A nanobody against a Micrococcales acyltransferase

The target is an acyltransferase from Micrococcales, possibly a single domain of it: MTRNTLEARGPLVLKTISPGAGIEIGEDSGLTSVTISASSWITIGQRVLVGAGVLITDSDHHVVAADPVELRRHSGLPTPAARNRVVIEDDVFIGARAIVLKGVTIGRGSVIGAGSVVASNVPPGVIAAGNPCRVIATLKDFPV

The starting nanobody, our first template, is numbered sequentially along its chain: EVQLVESGGGLVQAGGSLRLSCVASGIPRLSDAMAWYRQPPGNERDWVATIFRDNPQYADSVKGRFTVSRDNAKNTLYLQMNSLEPEDTATYYCWDHDYNIWGQGTLVTVSS

Folding the sequences together gives this model.
Amino acid sequence: MTRNTLEARGPLVLKTISPGAGIEIGEDSGLTSVTISASSWITIGQRVLVGAGVLITDSDHHVVAADPVELRRHSGLPTPAARNRVVIEDDVFIGARAIVLKGVTIGRGSVIGAGSVVASNVPPGVIAAGNPCRVIATLKDFPV
Amino acid sequence: EVQLVESGGGLVQAGGSLRLSCVASGIPRLSDAMAWYRQPPGNERDWVATIFRDNPQYADSVKGRFTVSRDNAKNTLYLQMNSLEPEDTATYYCWDHDYNIWGQGTLVTVSS
Repeated sequence: MTRNTLEARGPLVLKTISPGAGIEIGEDSGLTSVTISASSWITIGQRVLVGAGVLITDSDHHVVAADPVELRRHSGLPTPAARNRVVIEDDVFIGARAIVLKGVTIGRGSVIGAGSVVASNVPPGVIAAGNPCRVIATLKDFPV
Repeated sequence: EVQLVESGGGLVQAGGSLRLSCVASGIPRLSDAMAWYRQPPGNERDWVATIFRDNPQYADSVKGRFTVSRDNAKNTLYLQMNSLEPEDTATYYCWDHDYNIWGQGTLVTVSS
């Protein structure tokens, strides 16, 4: 696990659940009562603000299969994959109680509305919200 | 079946231009948010440009050289690429935000 500068406010849960998994958090980022569960790699950039009760994970935590009773309950954790990695780029703001799922990149400067379920990429410079999270507006150019 | 099909890739010399197209089928209209990504050889997929309705945004590396546009009557997203550099060599993918689907990609090779 790579050592990073972290400003945490309230309870913070950082968990690596597979060998070689990692969590990186950039400078000047603030996390409030956030849970991050990594089975591969989760990267949070610089100056990212993450609201209370947000969950960020790169894992389904159970195998997803056509026979859900047998395979989901009795199989181990899904195999980690590089495509499941989560990247939250610099200057992103994530509203309270949002959920960020495997394979998602949230692009630089974007804002995620509270309570959103982010299941697909969010391009830079937008406001996105909902379940599933969708782009609802652009942010104008913002200083780099 | 909802599908995105990219075309227009190929081999071009540095300084040249290409226009990529992404035709959507199986949907009544393109989503408000559409994007281009690219995957350089041996690297991860990188964001290139987004268009939200008629509002484009660009990665710094392509600003001023690339233009994203859309033709809603043809369900087609375009990427005009000018002043191409060898570093633009990649497979270019079209992405529809609302359906969360990708095209198969079109290879662009920029030779020096």

Every structure and every effect on binding here is a computed estimate, plausible but never measured.

1. We begin with alanine in place of the nanobody's Phe52 and lysine in place of His97. The modelled interaction gets much weaker, and the mutant has no reliable placement. In the template, Phe52 in CDR2 lies along the target strand from Val135 to Thr138, while His97 in CDR3 touches target Arg134 and Val135 and hydrogen-bonds to the Val135 backbone. Alanine probably covers too little, and lysine may be repelled by the arginine.

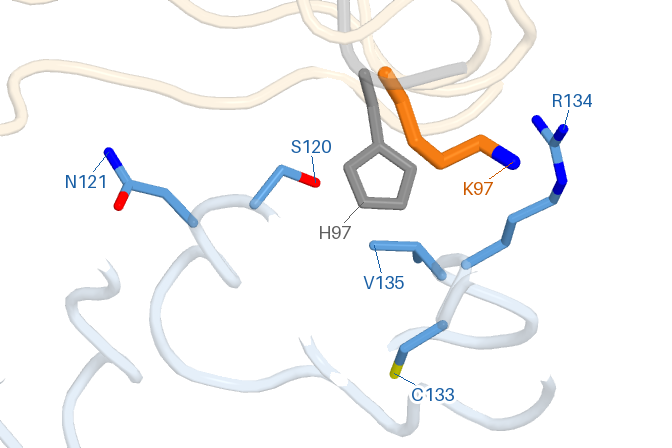
Lysine (orange) in place of His97 (gray), overlaid on the template's pose near target Arg134 and Val135 (blue). Dashes in these pictures mark polar contacts in a single prediction; only those that persist from model to model count as bonds in the text.

2. Next come isoleucine in place of Ala33 and glycine in place of Thr50. This mutant underperforms badly in silico, with its position left uncertain. Ala33 in CDR1 normally rests against target Val135, and Thr50 in CDR2 against target Pro123. Isoleucine may crowd the first contact, while glycine has no side chain for the second.

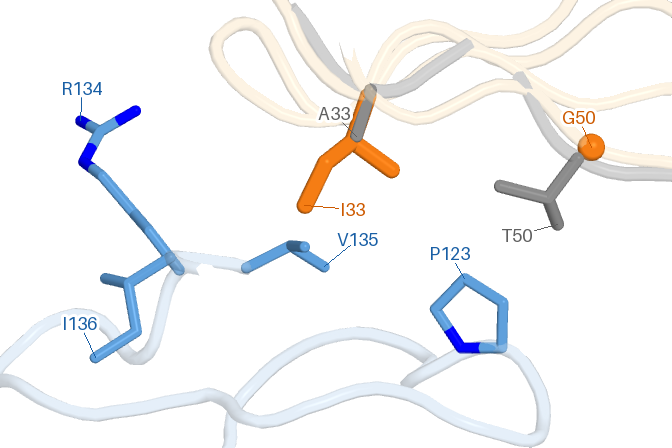
Isoleucine at 33 and glycine at 50, overlaid on the template's pose near target Pro123 and Val135.

3. With methionine in place of Phe52 and threonine in place of Trp95, the modelled interaction weakens sharply. No dependable complex emerges. Trp95 in CDR3 covers Asn121 and Pro123 in a target loop, and prolines sit well against aromatic rings. Losing both of the binder's rings plausibly removes too much packing surface.

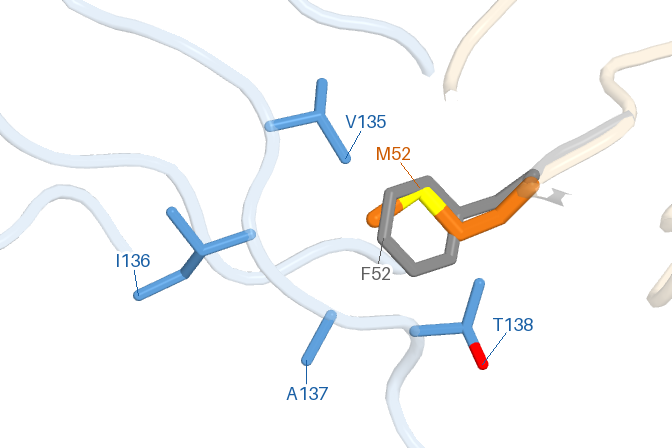
Methionine in place of Phe52, beside target Val135 to Thr138.

4. Now take glutamine in place of Trp95 and tryptophan in place of Asp98. The mutant falls far below the template in silico and cannot be placed with confidence. Asp98 in CDR3 holds target Arg134 through packing, a backbone hydrogen bond and a salt bridge. Tryptophan cannot supply that charge, and glutamine is probably a poor cover for target Pro123.

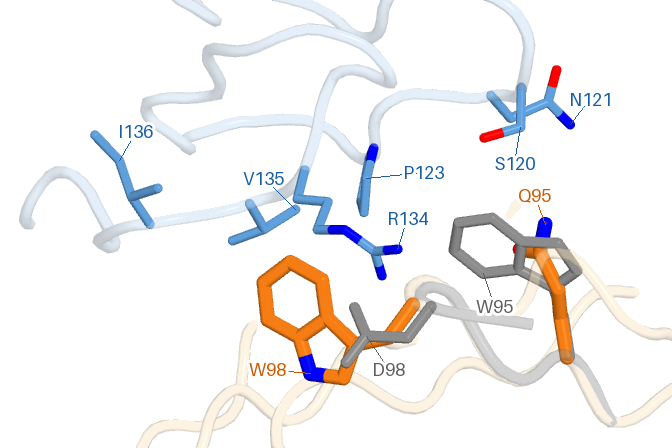
Glutamine at 95 and tryptophan at 98, overlaid on the template's pose near target Pro123 and Arg134.

5. Arginine in place of Ala33, with phenylalanine in place of Gln57, makes the modelled interaction far weaker. The binding position is again unresolved. Gln57 in CDR2 hydrogen-bonds to the backbone of target Gly125, which phenylalanine's side chain cannot do. Arginine, meanwhile, may be too large and too charged to sit against target Val135.

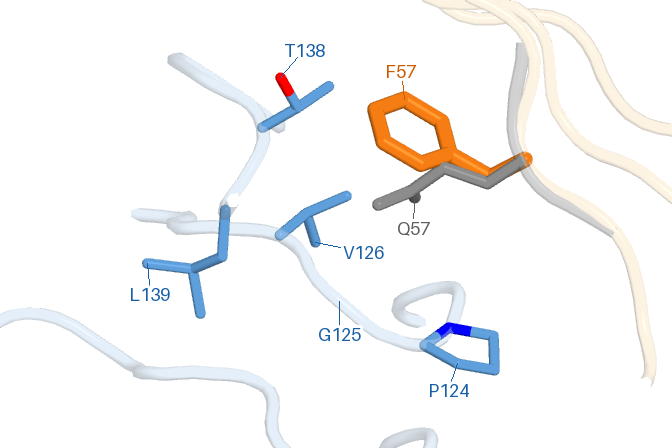
Phenylalanine in place of Gln57, overlaid on the template's pose near target Gly125 and Thr138.

6. Here we have tryptophan in place of Phe52 and tyrosine in place of Gln57, and the mutant underperforms heavily in silico. Its orientation is unclear. Both side chains grow, one facing the target strand and the other target Gly125, so crowding is a reasonable guess.

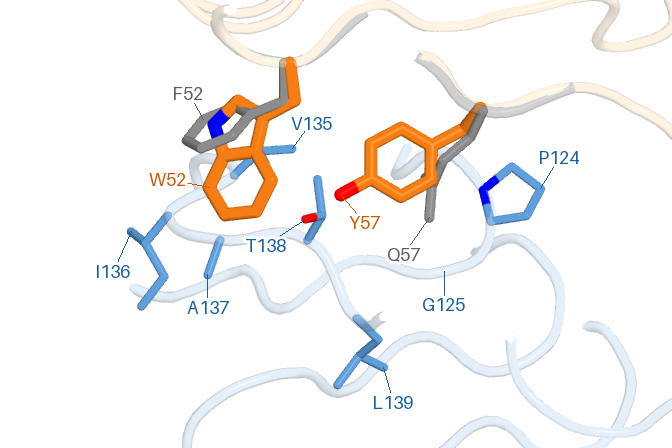
Tryptophan at 52 and tyrosine at 57, overlaid on the template's pose near target Gly125 and Val135 to Thr138.

7. We put serine in place of both Thr50 and Asp98. The modelled interaction becomes much weaker, leaving no trustworthy arrangement. The binder loses a methyl group near target Pro123 and the charge that pairs with target Arg134. We cannot tell from this mutant which loss matters more.

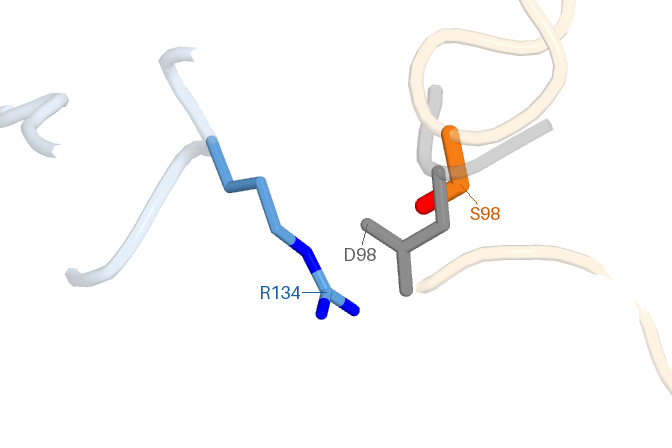
Serine in place of Asp98, beside target Arg134.

8. This mutant carries isoleucine in place of Phe52 and tryptophan in place of His97. It underperforms by a wide margin in silico, without a settled position. Isoleucine branches close to the backbone and may fit the target strand awkwardly, while tryptophan may be too bulky where histidine meets the backbone of target Val135.

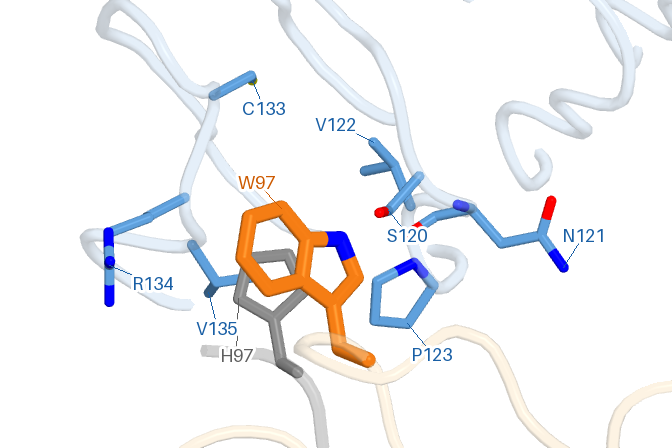
Tryptophan in place of His97, near target Asn121, Arg134 and Val135.

9. With tryptophan in place of Phe52 and leucine in place of Asn55, the modelled interaction gets weaker. The docking is uncertain here too. Asn55 in CDR2 only grazes target Thr138, so it has little contact to lose. Suspicion falls on the large tryptophan, which mutant 6 shares, though neither tests it alone.

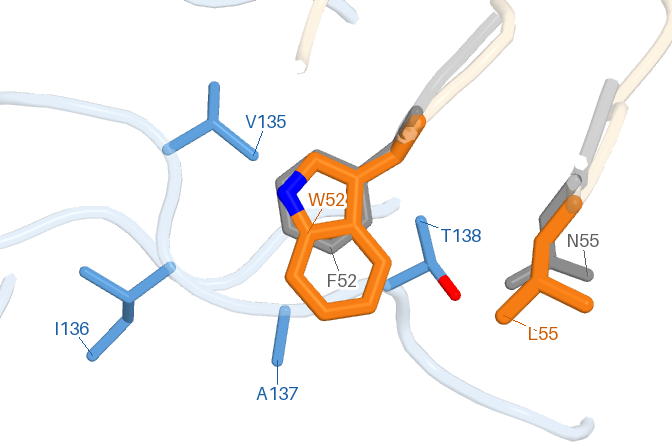
Tryptophan at 52 and leucine at 55, near target Val135 to Thr138.

10. Leucine in place of Phe52, with serine in place of Asp98, performs about as well as the template in silico. Leu52 keeps target Val135 and Ala137 but gives up Ile136 and Thr138. Ser98 retains a hydrogen bond to target Arg134, without the salt bridge. Both replacements appear tolerable together, which hints that Thr50 matters in mutant 7. We keep the starting template.

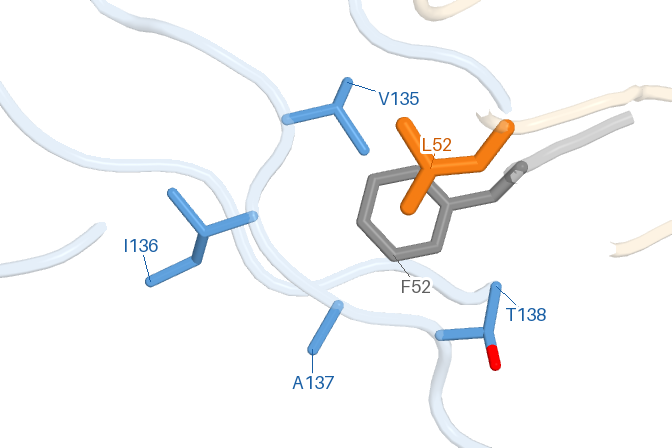
Leucine in place of Phe52, beside target Val135 to Thr138.

11. Next is leucine in place of Gln57 and aspartate in place of Asn100. The modelled interaction gets stronger, and this mutant becomes the template. Leu57 trades the hydrogen bond for packing against target Gly125, Thr138 and Lys140. Asp100 in CDR3 touches target Ser120, as asparagine does. The wider packing may explain the gain, but the added charge could also contribute.

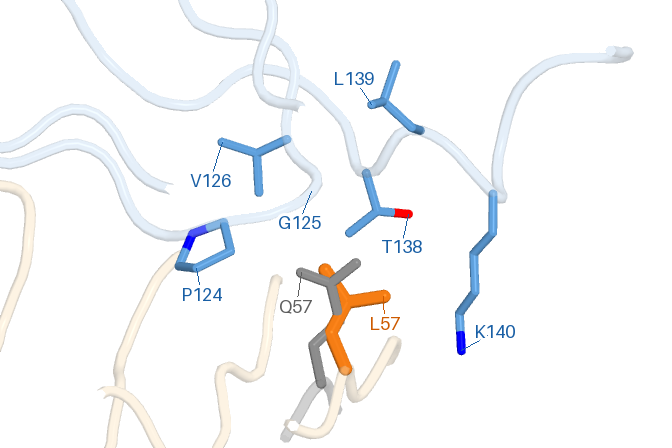
Leucine in place of Gln57, near target Gly125, Thr138 and Lys140.

12. With arginine in place of Leu57 and glycine in place of Asp98, the mutant greatly underperforms the new template in silico. No convincing complex forms. Arginine brings positive charge where leucine touches target Lys140, and glycine removes the salt bridge to target Arg134. Both changes probably suit this positively charged surface poorly.

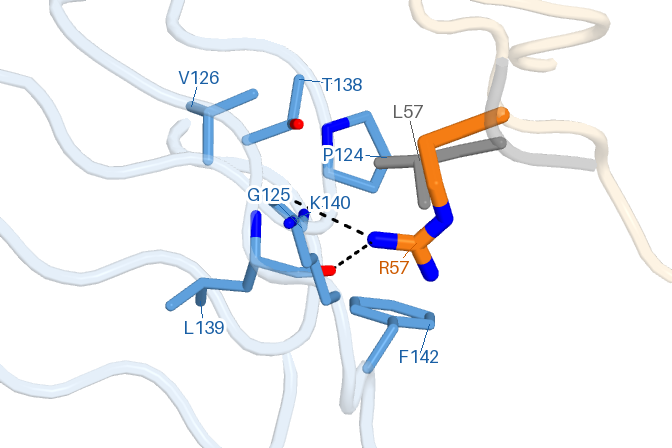
Arginine in place of Leu57, near target Gly125, Thr138 and Lys140.

13. We now try leucine in place of Phe52 and aspartate in place of Asn55. The mutant outperforms the template in silico and takes over from it. Where Asn55 merely brushes the target, Asp55 hydrogen-bonds to Thr138 and forms a salt bridge with Lys140. Leu52 spans target Val135 to Thr138, reaching slightly further than phenylalanine does in this background, although the binder's Thr50 loses touch with target Pro123. The new charge pair is a likely contributor, but it is not tested separately.

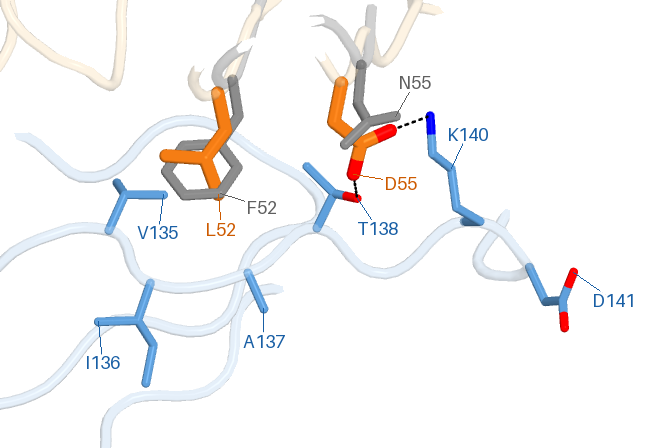
Leucine at 52 and aspartate at 55, near target Val135 to Thr138 and Lys140.

14. Aspartate in place of His97, with glutamate in place of Tyr99, strengthens the modelled interaction, and both replacements join the template. Asp97 keeps the packing on target Arg134 and Val135 and the hydrogen bond to the Val135 backbone, but drops one to the backbone of target Asn121. Neither residue at 99 makes a lasting contact. Elsewhere, Asp98 regains its backbone hydrogen bond to target Arg134, while Leu52 leaves target Ile136 and Trp95 leaves target Asn121. These contacts do not clearly explain the gain, though extra negative charge near the arginine may help.

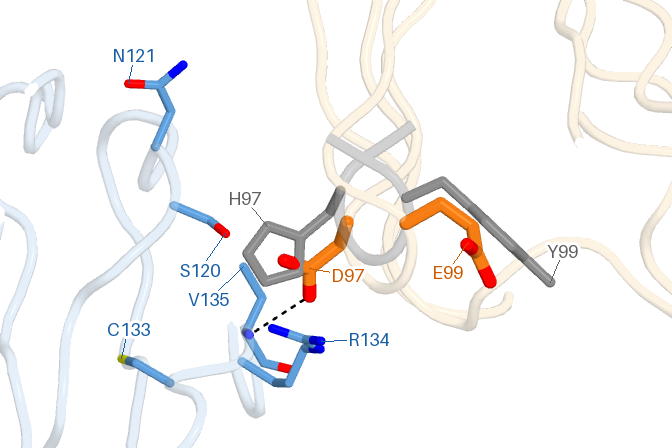
Aspartate at 97 and glutamate at 99, with target Asn121, Arg134 and Val135.

15. With glutamine in place of Leu57 and threonine in place of Trp95, the modelled interaction gets far weaker, and the placement becomes unreliable. In the template, these positions touch target Gly125 and Pro123, respectively. Since the starting nanobody accommodates glutamine at 57, losing the tryptophan is the likelier cause.

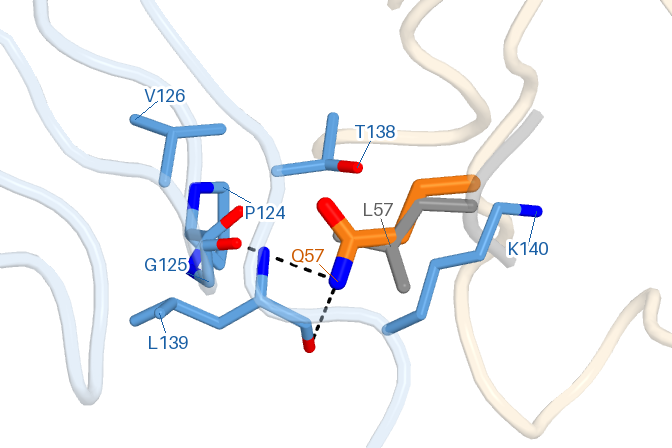
Glutamine in place of Leu57, near target Gly125, Thr138 and Lys140.

The best design is mutant 14, carrying Leu52, Asp55, Leu57, Asp97, Glu99 and Asp100. It far outperforms the starting nanobody in silico, with a confidently predicted interface: EVQLVESGGGLVQAGGSLRLSCVASGIPRLSDAMAWYRQPPGNERDWVATILRDDPLYADSVKGRFTVSRDNAKNTLYLQMNSLEPEDTATYYCWDDDEDIWGQGTLVTVSS

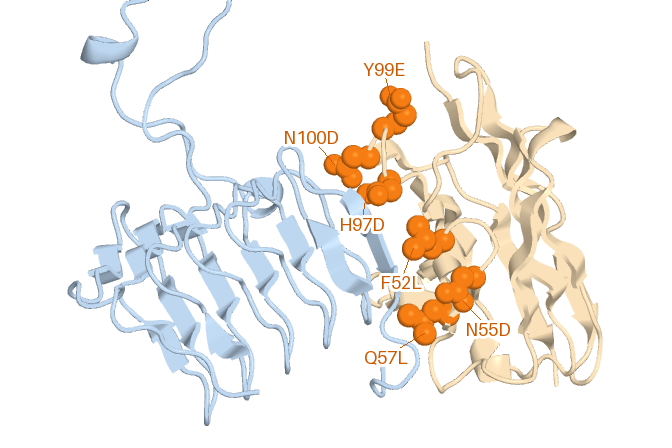
The final complex, with the target pale blue, the nanobody pale orange and the replaced side chains as orange spheres.

What does this target want? The predictions favor a hydrophobic core bordered by acidic side chains. In the core, the binder's small Ala33 meets target Val135, and Leu52 covers target Val135, Ala137 and Thr138, with phenylalanine also workable there. On the target's loop, Trp95 covers Pro123, framework Trp47 meets Pro124 and also reaches Val144, and Leu57 rests on Gly125.

At the edges, the predictions favor aspartates: Asp55 for target Thr138 and Lys140, Asp97 and Asp98 around target Arg134, and Asp100 hydrogen-bonding to target Ser120. Backbone hydrogen bonds complete the fit, from the binder's Pro56 backbone to target Lys140 and from Asp97 to the backbone of target Val135.

The predictions disfavor replacing Trp95, enlarging Ala33, shrinking Thr50, aromatic rings at 57, tryptophan at 52, 97 or 98, and positive charge near target Arg134 or Lys140. Alanine, methionine and isoleucine at 52 also appear only in mutants that underperform. Because every mutant pairs two replacements, these preferences remain inferences about the individual positions.